Shaping a nanobody against a YdhG-like protein

A loop tyrosine is the landmark of this site on the YdhG-like domain-containing protein from Micrococcales, and the starting nanobody gathers side chains from CDR2, CDR3 and its framework around it. All structures and outcomes here are computed predictions for the interface, not measurements.

Target sequence: MGTAVITYLSTIDGADRAALERVYKIAREIVPEAQEGTSYGMAALIYRGKGLIATVRAKKFLALYPYSGAVVAANLNVLANFETTTGSIHYSAEHQLPDIALQSIVTARRAEIDAKTR

Starting nanobody: EVQLVESGGGVVQPGGSLRLSCAASGFTLSEYLMYWYRQAAGIERELIASIGIGGFTDYVDSVKGRFTISRDNSENTMYLQMNSLRAEDTGLYYCAKANEPLDFDEDNIRDHVYWGQGTLVTVSS

Computed backbone of the complex, before any changes:
Amino acid sequence: MGTAVITYLSTIDGADRAALERVYKIAREIVPEAQEGTSYGMAALIYRGKGLIATVRAKKFLALYPYSGAVVAANLNVLANFETTTGSIHYSAEHQLPDIALQSIVTARRAEIDAKTR
Amino acid sequence: EVQLVESGGGVVQPGGSLRLSCAASGFTLSEYLMYWYRQAAGIERELIASIGIGGFTDYVDSVKGRFTISRDNSENTMYLQMNSLRAEDTGLYYCAKANEPLDFDEDNIRDHVYWGQGTLVTVSS
Repeated sequence: MGTAVITYLSTIDGADRAALERVYKIAREIVPEAQEGTSYGMAALIYRGKGLIATVRAKKFLALYPYSGAVVAANLNVLANFETTTGSIHYSAEHQLPDIALQSIVTARRAEIDAKTR
Repeated sequence: EVQLVESGGGVVQPGGSLRLSCAASGFTLSEYLMYWYRQAAGIERELIASIGIGGFTDYVDSVKGRFTISRDNSENTMYLQMNSLRAEDTGLYYCAKANEPLDFDEDNIRDHVYWGQGTLVTVSS
């Protein structure tokens, strides 16, 4: 059992920590069997041996990583008010992703992992 | 301009050690996902180690326990400590920088990195 997410979050205080924690809370509600670990050098929730999602604090923003450009692209309609890159979504403690967007992203990544794993 | 300069390659006997360096300029190394790849003759480049913004590391199974990725932020330099080297570790070793500070696409990772020129490691049996 890994503790990478809890360990990472312990280095972050205040509203940023709360915003990151909220993302992991919602992700665990969608995928309760996900475990903490690392994926591609980031603390992440791991599902069936693959990175489900990671969210981290950068210098100028918070970032959500679904580990998949296809997941970001498929969800652009619910991400209209957020900056995105090919594989990431930028947010802040003051401008967080709504529940429905987080649920859609996590559900899509879980489905992607299930399709590739079986 | 982004530059990645690998060094520290050479010829070593099996069981030996080498330390590779990747001196970075044009960006702050600790703000990006950074990688080491290797390429044996006739094979595609293989990701072997990653270090992320929070300093977490990840390795492929074939090097886990033998190789250690690290960085020195004051020198803007990334390292790969390679221990217990084997003949199959022979190849050209590249450091790589993610194109965006916090961008990752698992299916197309190689399309989203900036490459160094590589440093040759030869493990002669």

Numbering runs sequentially along each chain, not by an antibody scheme, and the target's landmark is Tyr40. Each round mutates the template, meaning the best nanobody so far.

What does Phe56Leu do to predicted affinity? It reduces it. In CDR2, Phe56 rests against the target's Ala4, Tyr8, Thr38, Met42 and Ala43, and with leucine the nanobody cannot be placed reliably. Leucine is hydrophobic too, but probably covers this largely nonpolar patch less well than a broad ring.

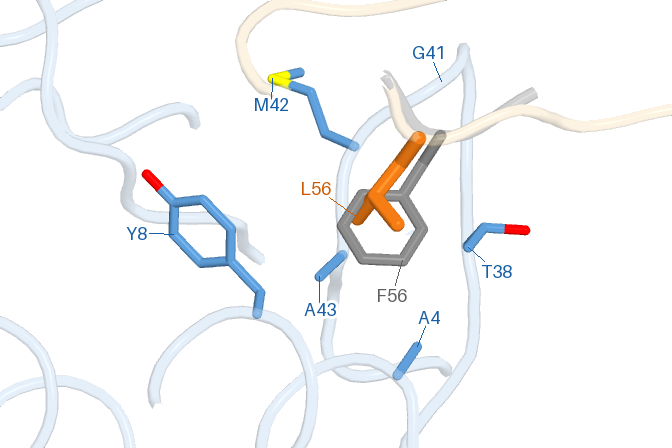
Phe56Leu, with the old side chain in gray, the new in orange, and target residues including Tyr8 and Met42 in blue. These views use one predicted model apiece and draw its polar contacts as dashes; the text counts only contacts that most of the models share.

Is it true that Pro101Glu/Phe104Leu would outperform the template? True, it is predicted to, and it becomes the template. In CDR3, Pro101 only grazes the target's Tyr65, and Glu101 finds no lasting partner. Leu104 keeps the phenylalanine's contacts with the target's Tyr40 and Tyr67 and adds Tyr65, so it may fit better among these rings, though this round alone cannot divide the credit.

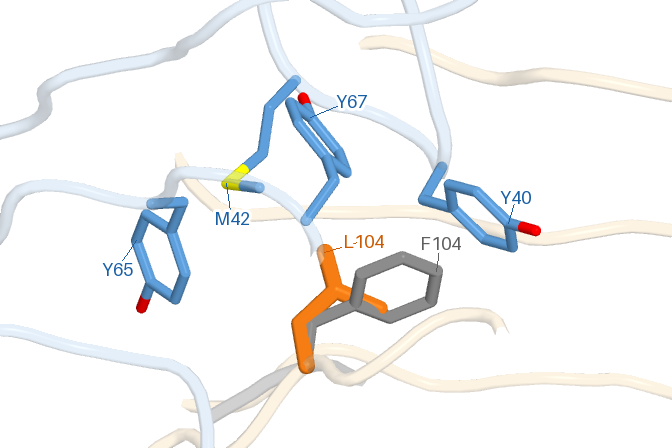
Phe104Leu among the target's Tyr40, Met42, Tyr65 and Tyr67.

Is Asp58Ser worth synthesizing for tighter binding? No, it is predicted to bind worse. Asp58 in CDR2 lies against the target's Thr38 and Ser39, hydrogen bonding to Thr38 and the backbone of Ser39, Tyr40 and Gly41. The shorter serine keeps most of these bonds but gives up the packing and the bond to Ser39, which probably explains the loss.

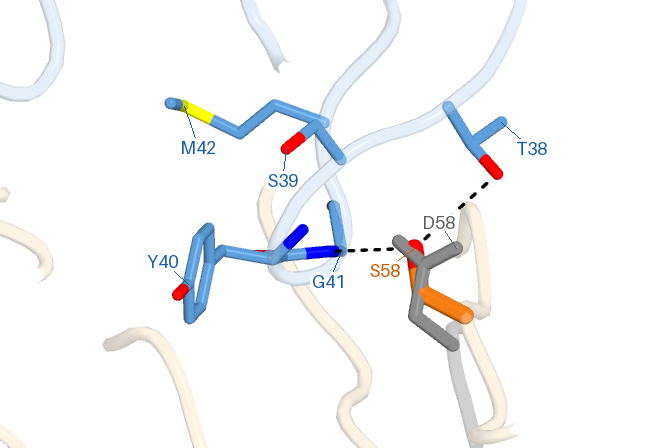
Asp58Ser beside target residues Thr38 through Met42.

Should Asp105Ser be considered a downgrade? Yes, a large one in the prediction. Asp105 in CDR3 touches the target's Ser68 and Gly69 and hydrogen bonds to the Gly69 backbone, while the variant has no dependable placement. Gly69 belongs to a helix, where a carboxylate may suit an exposed backbone NH better than a short, neutral hydroxyl does.

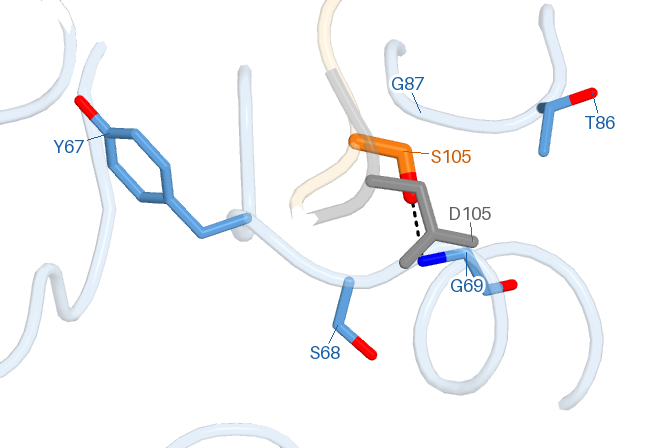
Asp105Ser with the target's Tyr67, Ser68 and Gly69.

Is Asp58Asn likely to make the nanobody stickier? No, it is predicted to be far less sticky, with no clear binding arrangement. Asparagine keeps aspartate's shape but loses the charge and swaps a hydrogen bond acceptor for a donor. That plausibly mismatches the target's backbone from Ser39 to Gly41, where the smaller serine can still fit.

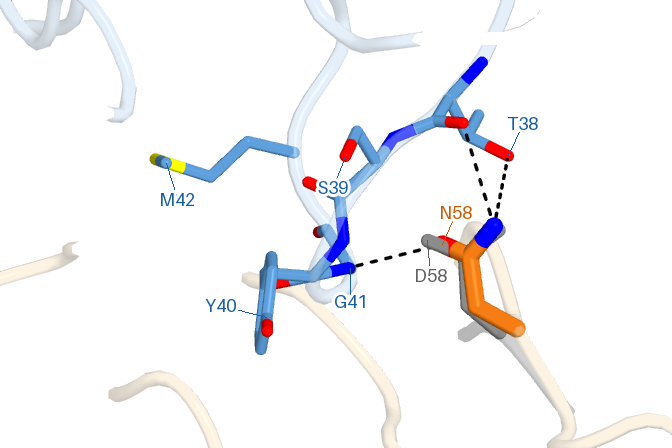
Asp58Asn beside target residues Thr38 through Met42.

Does Phe56Thr gain or lose affinity? It is expected to lose a great deal, and the complex becomes uncertain. A small, partly polar side chain probably cannot span the target's patch from Ala4 and Tyr8 to Met42.

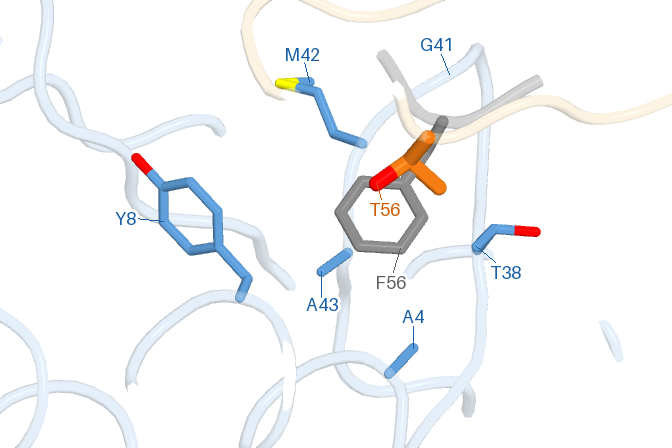
Phe56Thr with the target's Ala4, Tyr8 and Met42.

What does Glu106Tyr do to affinity? It sharply reduces it in the prediction. Glu106 in CDR3 forms salt bridges with the target's Lys50 and Arg109, leans on Tyr40 and Tyr67, and pairs backbones with Tyr67. The variant cannot be positioned with confidence, probably because a bulky, neutral ring cannot replace that charge pairing.

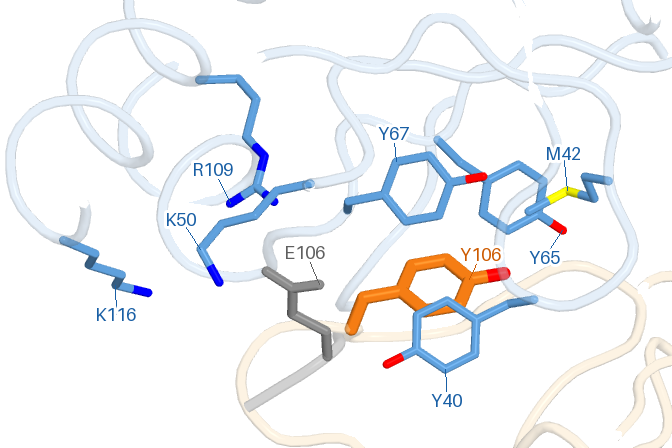
Glu106Tyr with the target's Tyr40, Lys50, Tyr67 and Arg109.

Is it true that Tyr35Lys would outperform the template? False, it is predicted to fall far short, without a settled complex. Tyr35 in CDR1 has no consistent target contact in this template, so contacts do not explain the result. A charged lysine may disturb the nanobody's own packing.

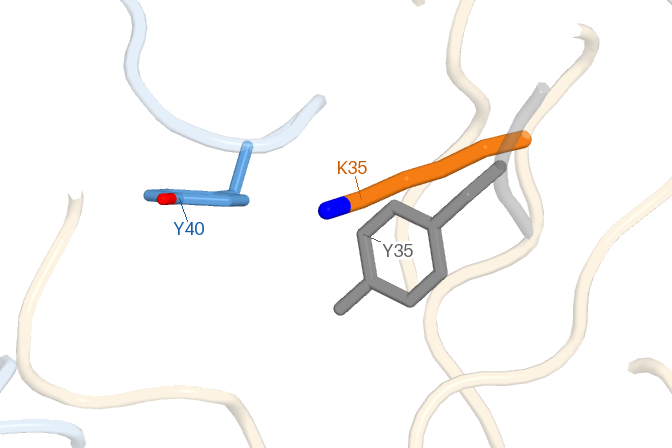
Tyr35Lys with the target's Tyr40.

Is Leu104Ser worth making? No, its predicted binding is much worse. Leu104 nestles among the target's Tyr40, Tyr65 and Tyr67, whereas the serine variant finds no reliable fit. A small hydroxyl group presumably leaves those aromatic surfaces uncovered.

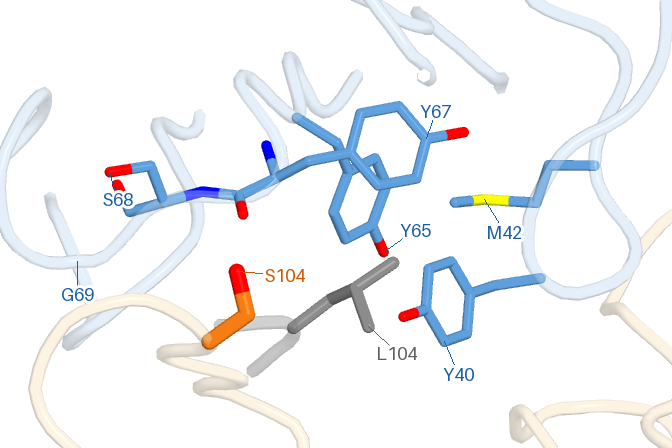
Leu104Ser, overlaid on the template's pose, with the target's Tyr40, Tyr65 and Tyr67.

Should Glu101Pro count as a downgrade? No, it is essentially a lateral move in the prediction, and the template keeps Glu101. Glutamate has no steady partner, and the restored proline only brushes the target's Tyr65. This variant differs from the start by Phe104Leu alone, so the earlier gain appears to come from Leu104.

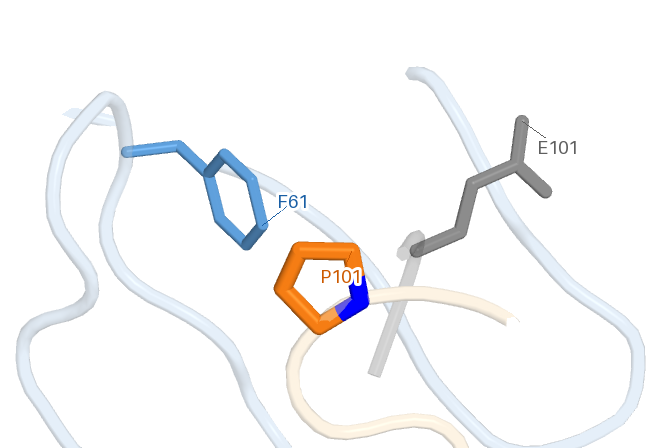
Glu101Pro, with the template overlaid on the variant's pose, and the target's Phe61.

Would Gly52Tyr make the nanobody stickier? No, it is modelled as much less sticky. Gly52 in CDR2 makes a backbone-to-backbone hydrogen bond with the target's Gly41, and the variant's position is unresolved. Such a close approach probably leaves no room for a ring.

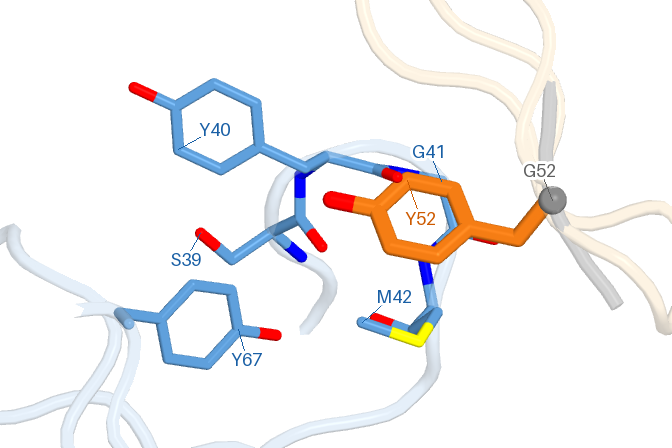
Gly52Tyr, overlaid on the template's pose, with the target's Tyr40, Gly41 and Met42.

Is Phe56Asp likely to gain or lose affinity? It is predicted to lose heavily, and no trustworthy complex emerges. Aspartate removes the ring and offers a charge to the nonpolar surface around the target's Met42, where shedding water would probably be costly.

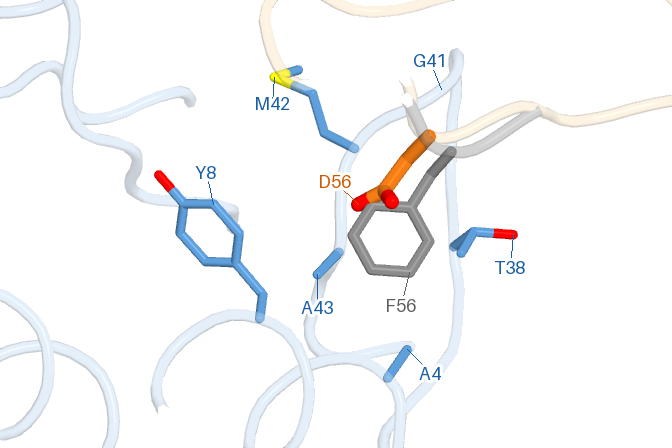
Phe56Asp with the target's Tyr8, Met42 and Ala43.

What does Phe56Val/Asp58Gln do to affinity? It greatly lowers the computed affinity and leaves the nanobody's placement in doubt. Valine may underfill the phenylalanine's patch, while the longer, neutral glutamine may miss aspartate's bonds to the target's Tyr40 loop. Neither mutation is tested alone, so the blame cannot be divided.

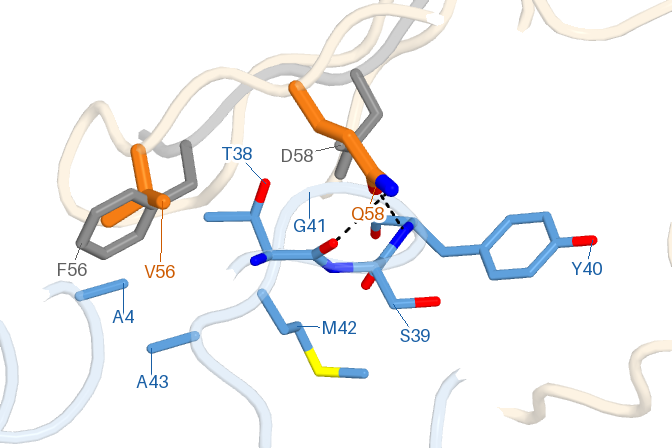
Phe56Val/Asp58Gln with the target's Ala4 and Thr38 through Ala43.

Is it true that Phe56Gln would beat the template? False, it is expected to do far worse, with no well-defined fit. Glutamine has length but lacks the flat, nonpolar face that phenylalanine presents to the target, suggesting that reach alone is not enough.

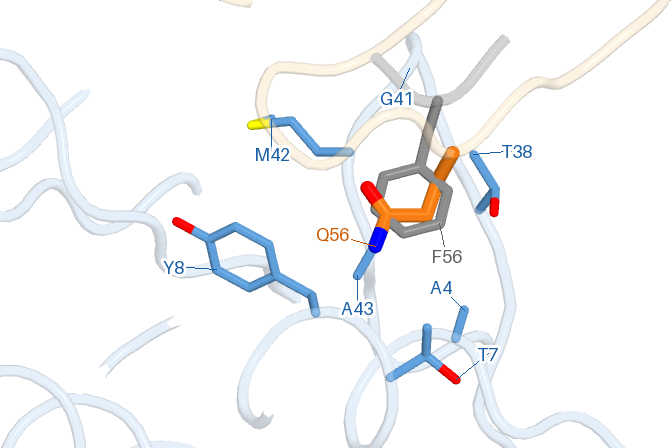
Phe56Gln with the target's Ala4, Thr7, Tyr8 and Met42.

Is Asp103Gly worth synthesizing? Yes, it is predicted to bind better and becomes the template. Asp103 in CDR3 hydrogen bonds to the backbone of the target's Gly87, whereas glycine merely skims Thr85, Gly87 and Ser88. However, the nanobody's Leu102 and Leu104 both gain backbone-to-backbone bonds with Gly87, even as Leu102 loses its packing against the target's Phe61 and Tyr65. Glycine's flexibility probably lets the two loops pair directly.

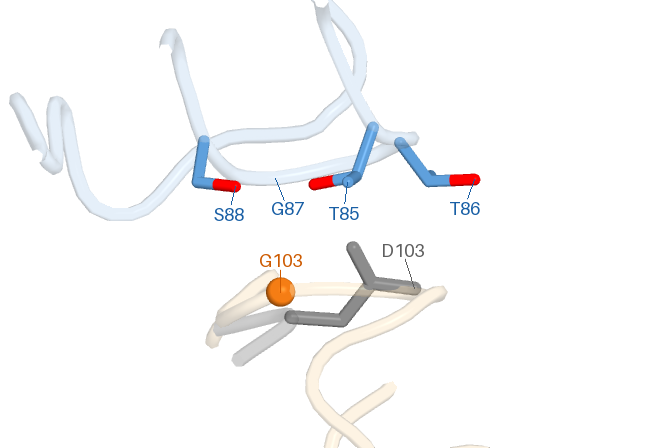
Asp103Gly beside target residues Thr85 through Ser88.

Should Ala98Leu be considered a downgrade? No, it is a predicted upgrade and is carried forward. Ala98 in CDR3 has no steady target contact, and leucine only just reaches the target's Tyr65. Elsewhere, the nanobody's Tyr35 now meets Tyr40, and its Ile53 touches Val56 and bonds to the Gly41 backbone, while its Asp58, Glu106 and Ile109 give up some contact. The benefit may be indirect, with the larger side chain adjusting how the loops sit.

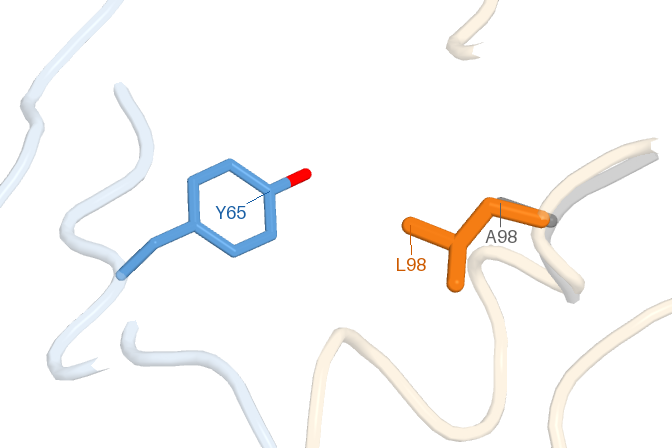
Ala98Leu with the target's Tyr65.

Is Tyr35Phe likely to make the nanobody stickier? Yes, it is predicted to, and the mutation is kept. Both rings lie against the target's Tyr40, so the contacts do not explain the gain. Removing the hydroxyl may spare the cost of burying a polar group.

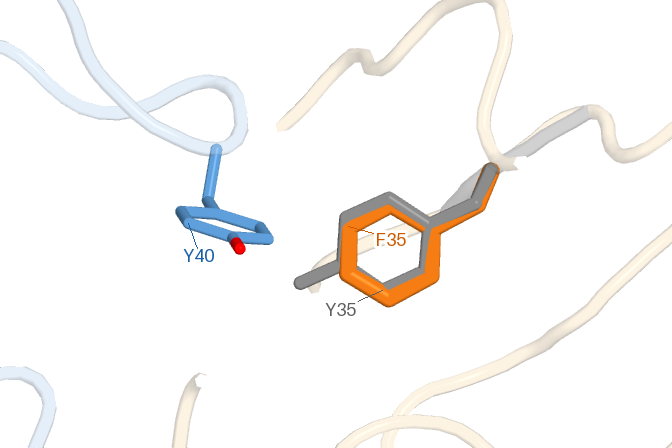
Tyr35Phe with the target's Tyr40.

The best design overall carries Tyr35Phe/Ala98Leu/Pro101Glu/Asp103Gly/Phe104Leu. It is predicted to bind far better than the start, with a confidently modelled interface.

Its sequence: EVQLVESGGGVVQPGGSLRLSCAASGFTLSEYLMFWYRQAAGIERELIASIGIGGFTDYVDSVKGRFTISRDNSENTMYLQMNSLRAEDTGLYYCAKLNEELGLDEDNIRDHVYWGQGTLVTVSS

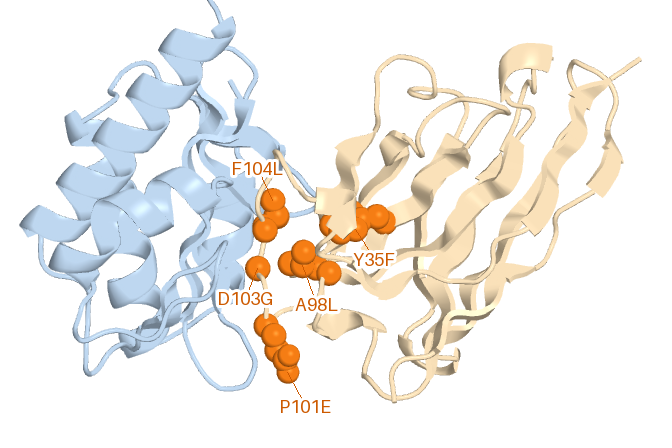
The whole final complex, with the target in pale blue, the nanobody in pale orange, and side chains that differ from the start as orange spheres.

The predictions favor a binder that surrounds the target's Tyr40 with nonpolar side chains, here Phe35, Leu47 and Leu104. In CDR2, they favor phenylalanine at 56 to cover the patch around the target's Tyr8 and Met42, glycine at 52 for a close backbone approach, and aspartate at 58 to hydrogen bond along the Tyr40 loop. In CDR3, they favor leucine at 98, glycine at 103 so that its neighbors can pair with the target's Gly87, aspartate at 105 for the Gly69 backbone, and glutamate at 106 for Lys50 and Arg109. Position 101 accepts proline or glutamate about equally.

The predictions disfavor smaller or polar replacements at binder position 56, a bulky ring at 52, lysine at 35 and serine at 104. They also argue for keeping the acids at 58, 105 and 106, where every neutral replacement tried lowers the expected affinity.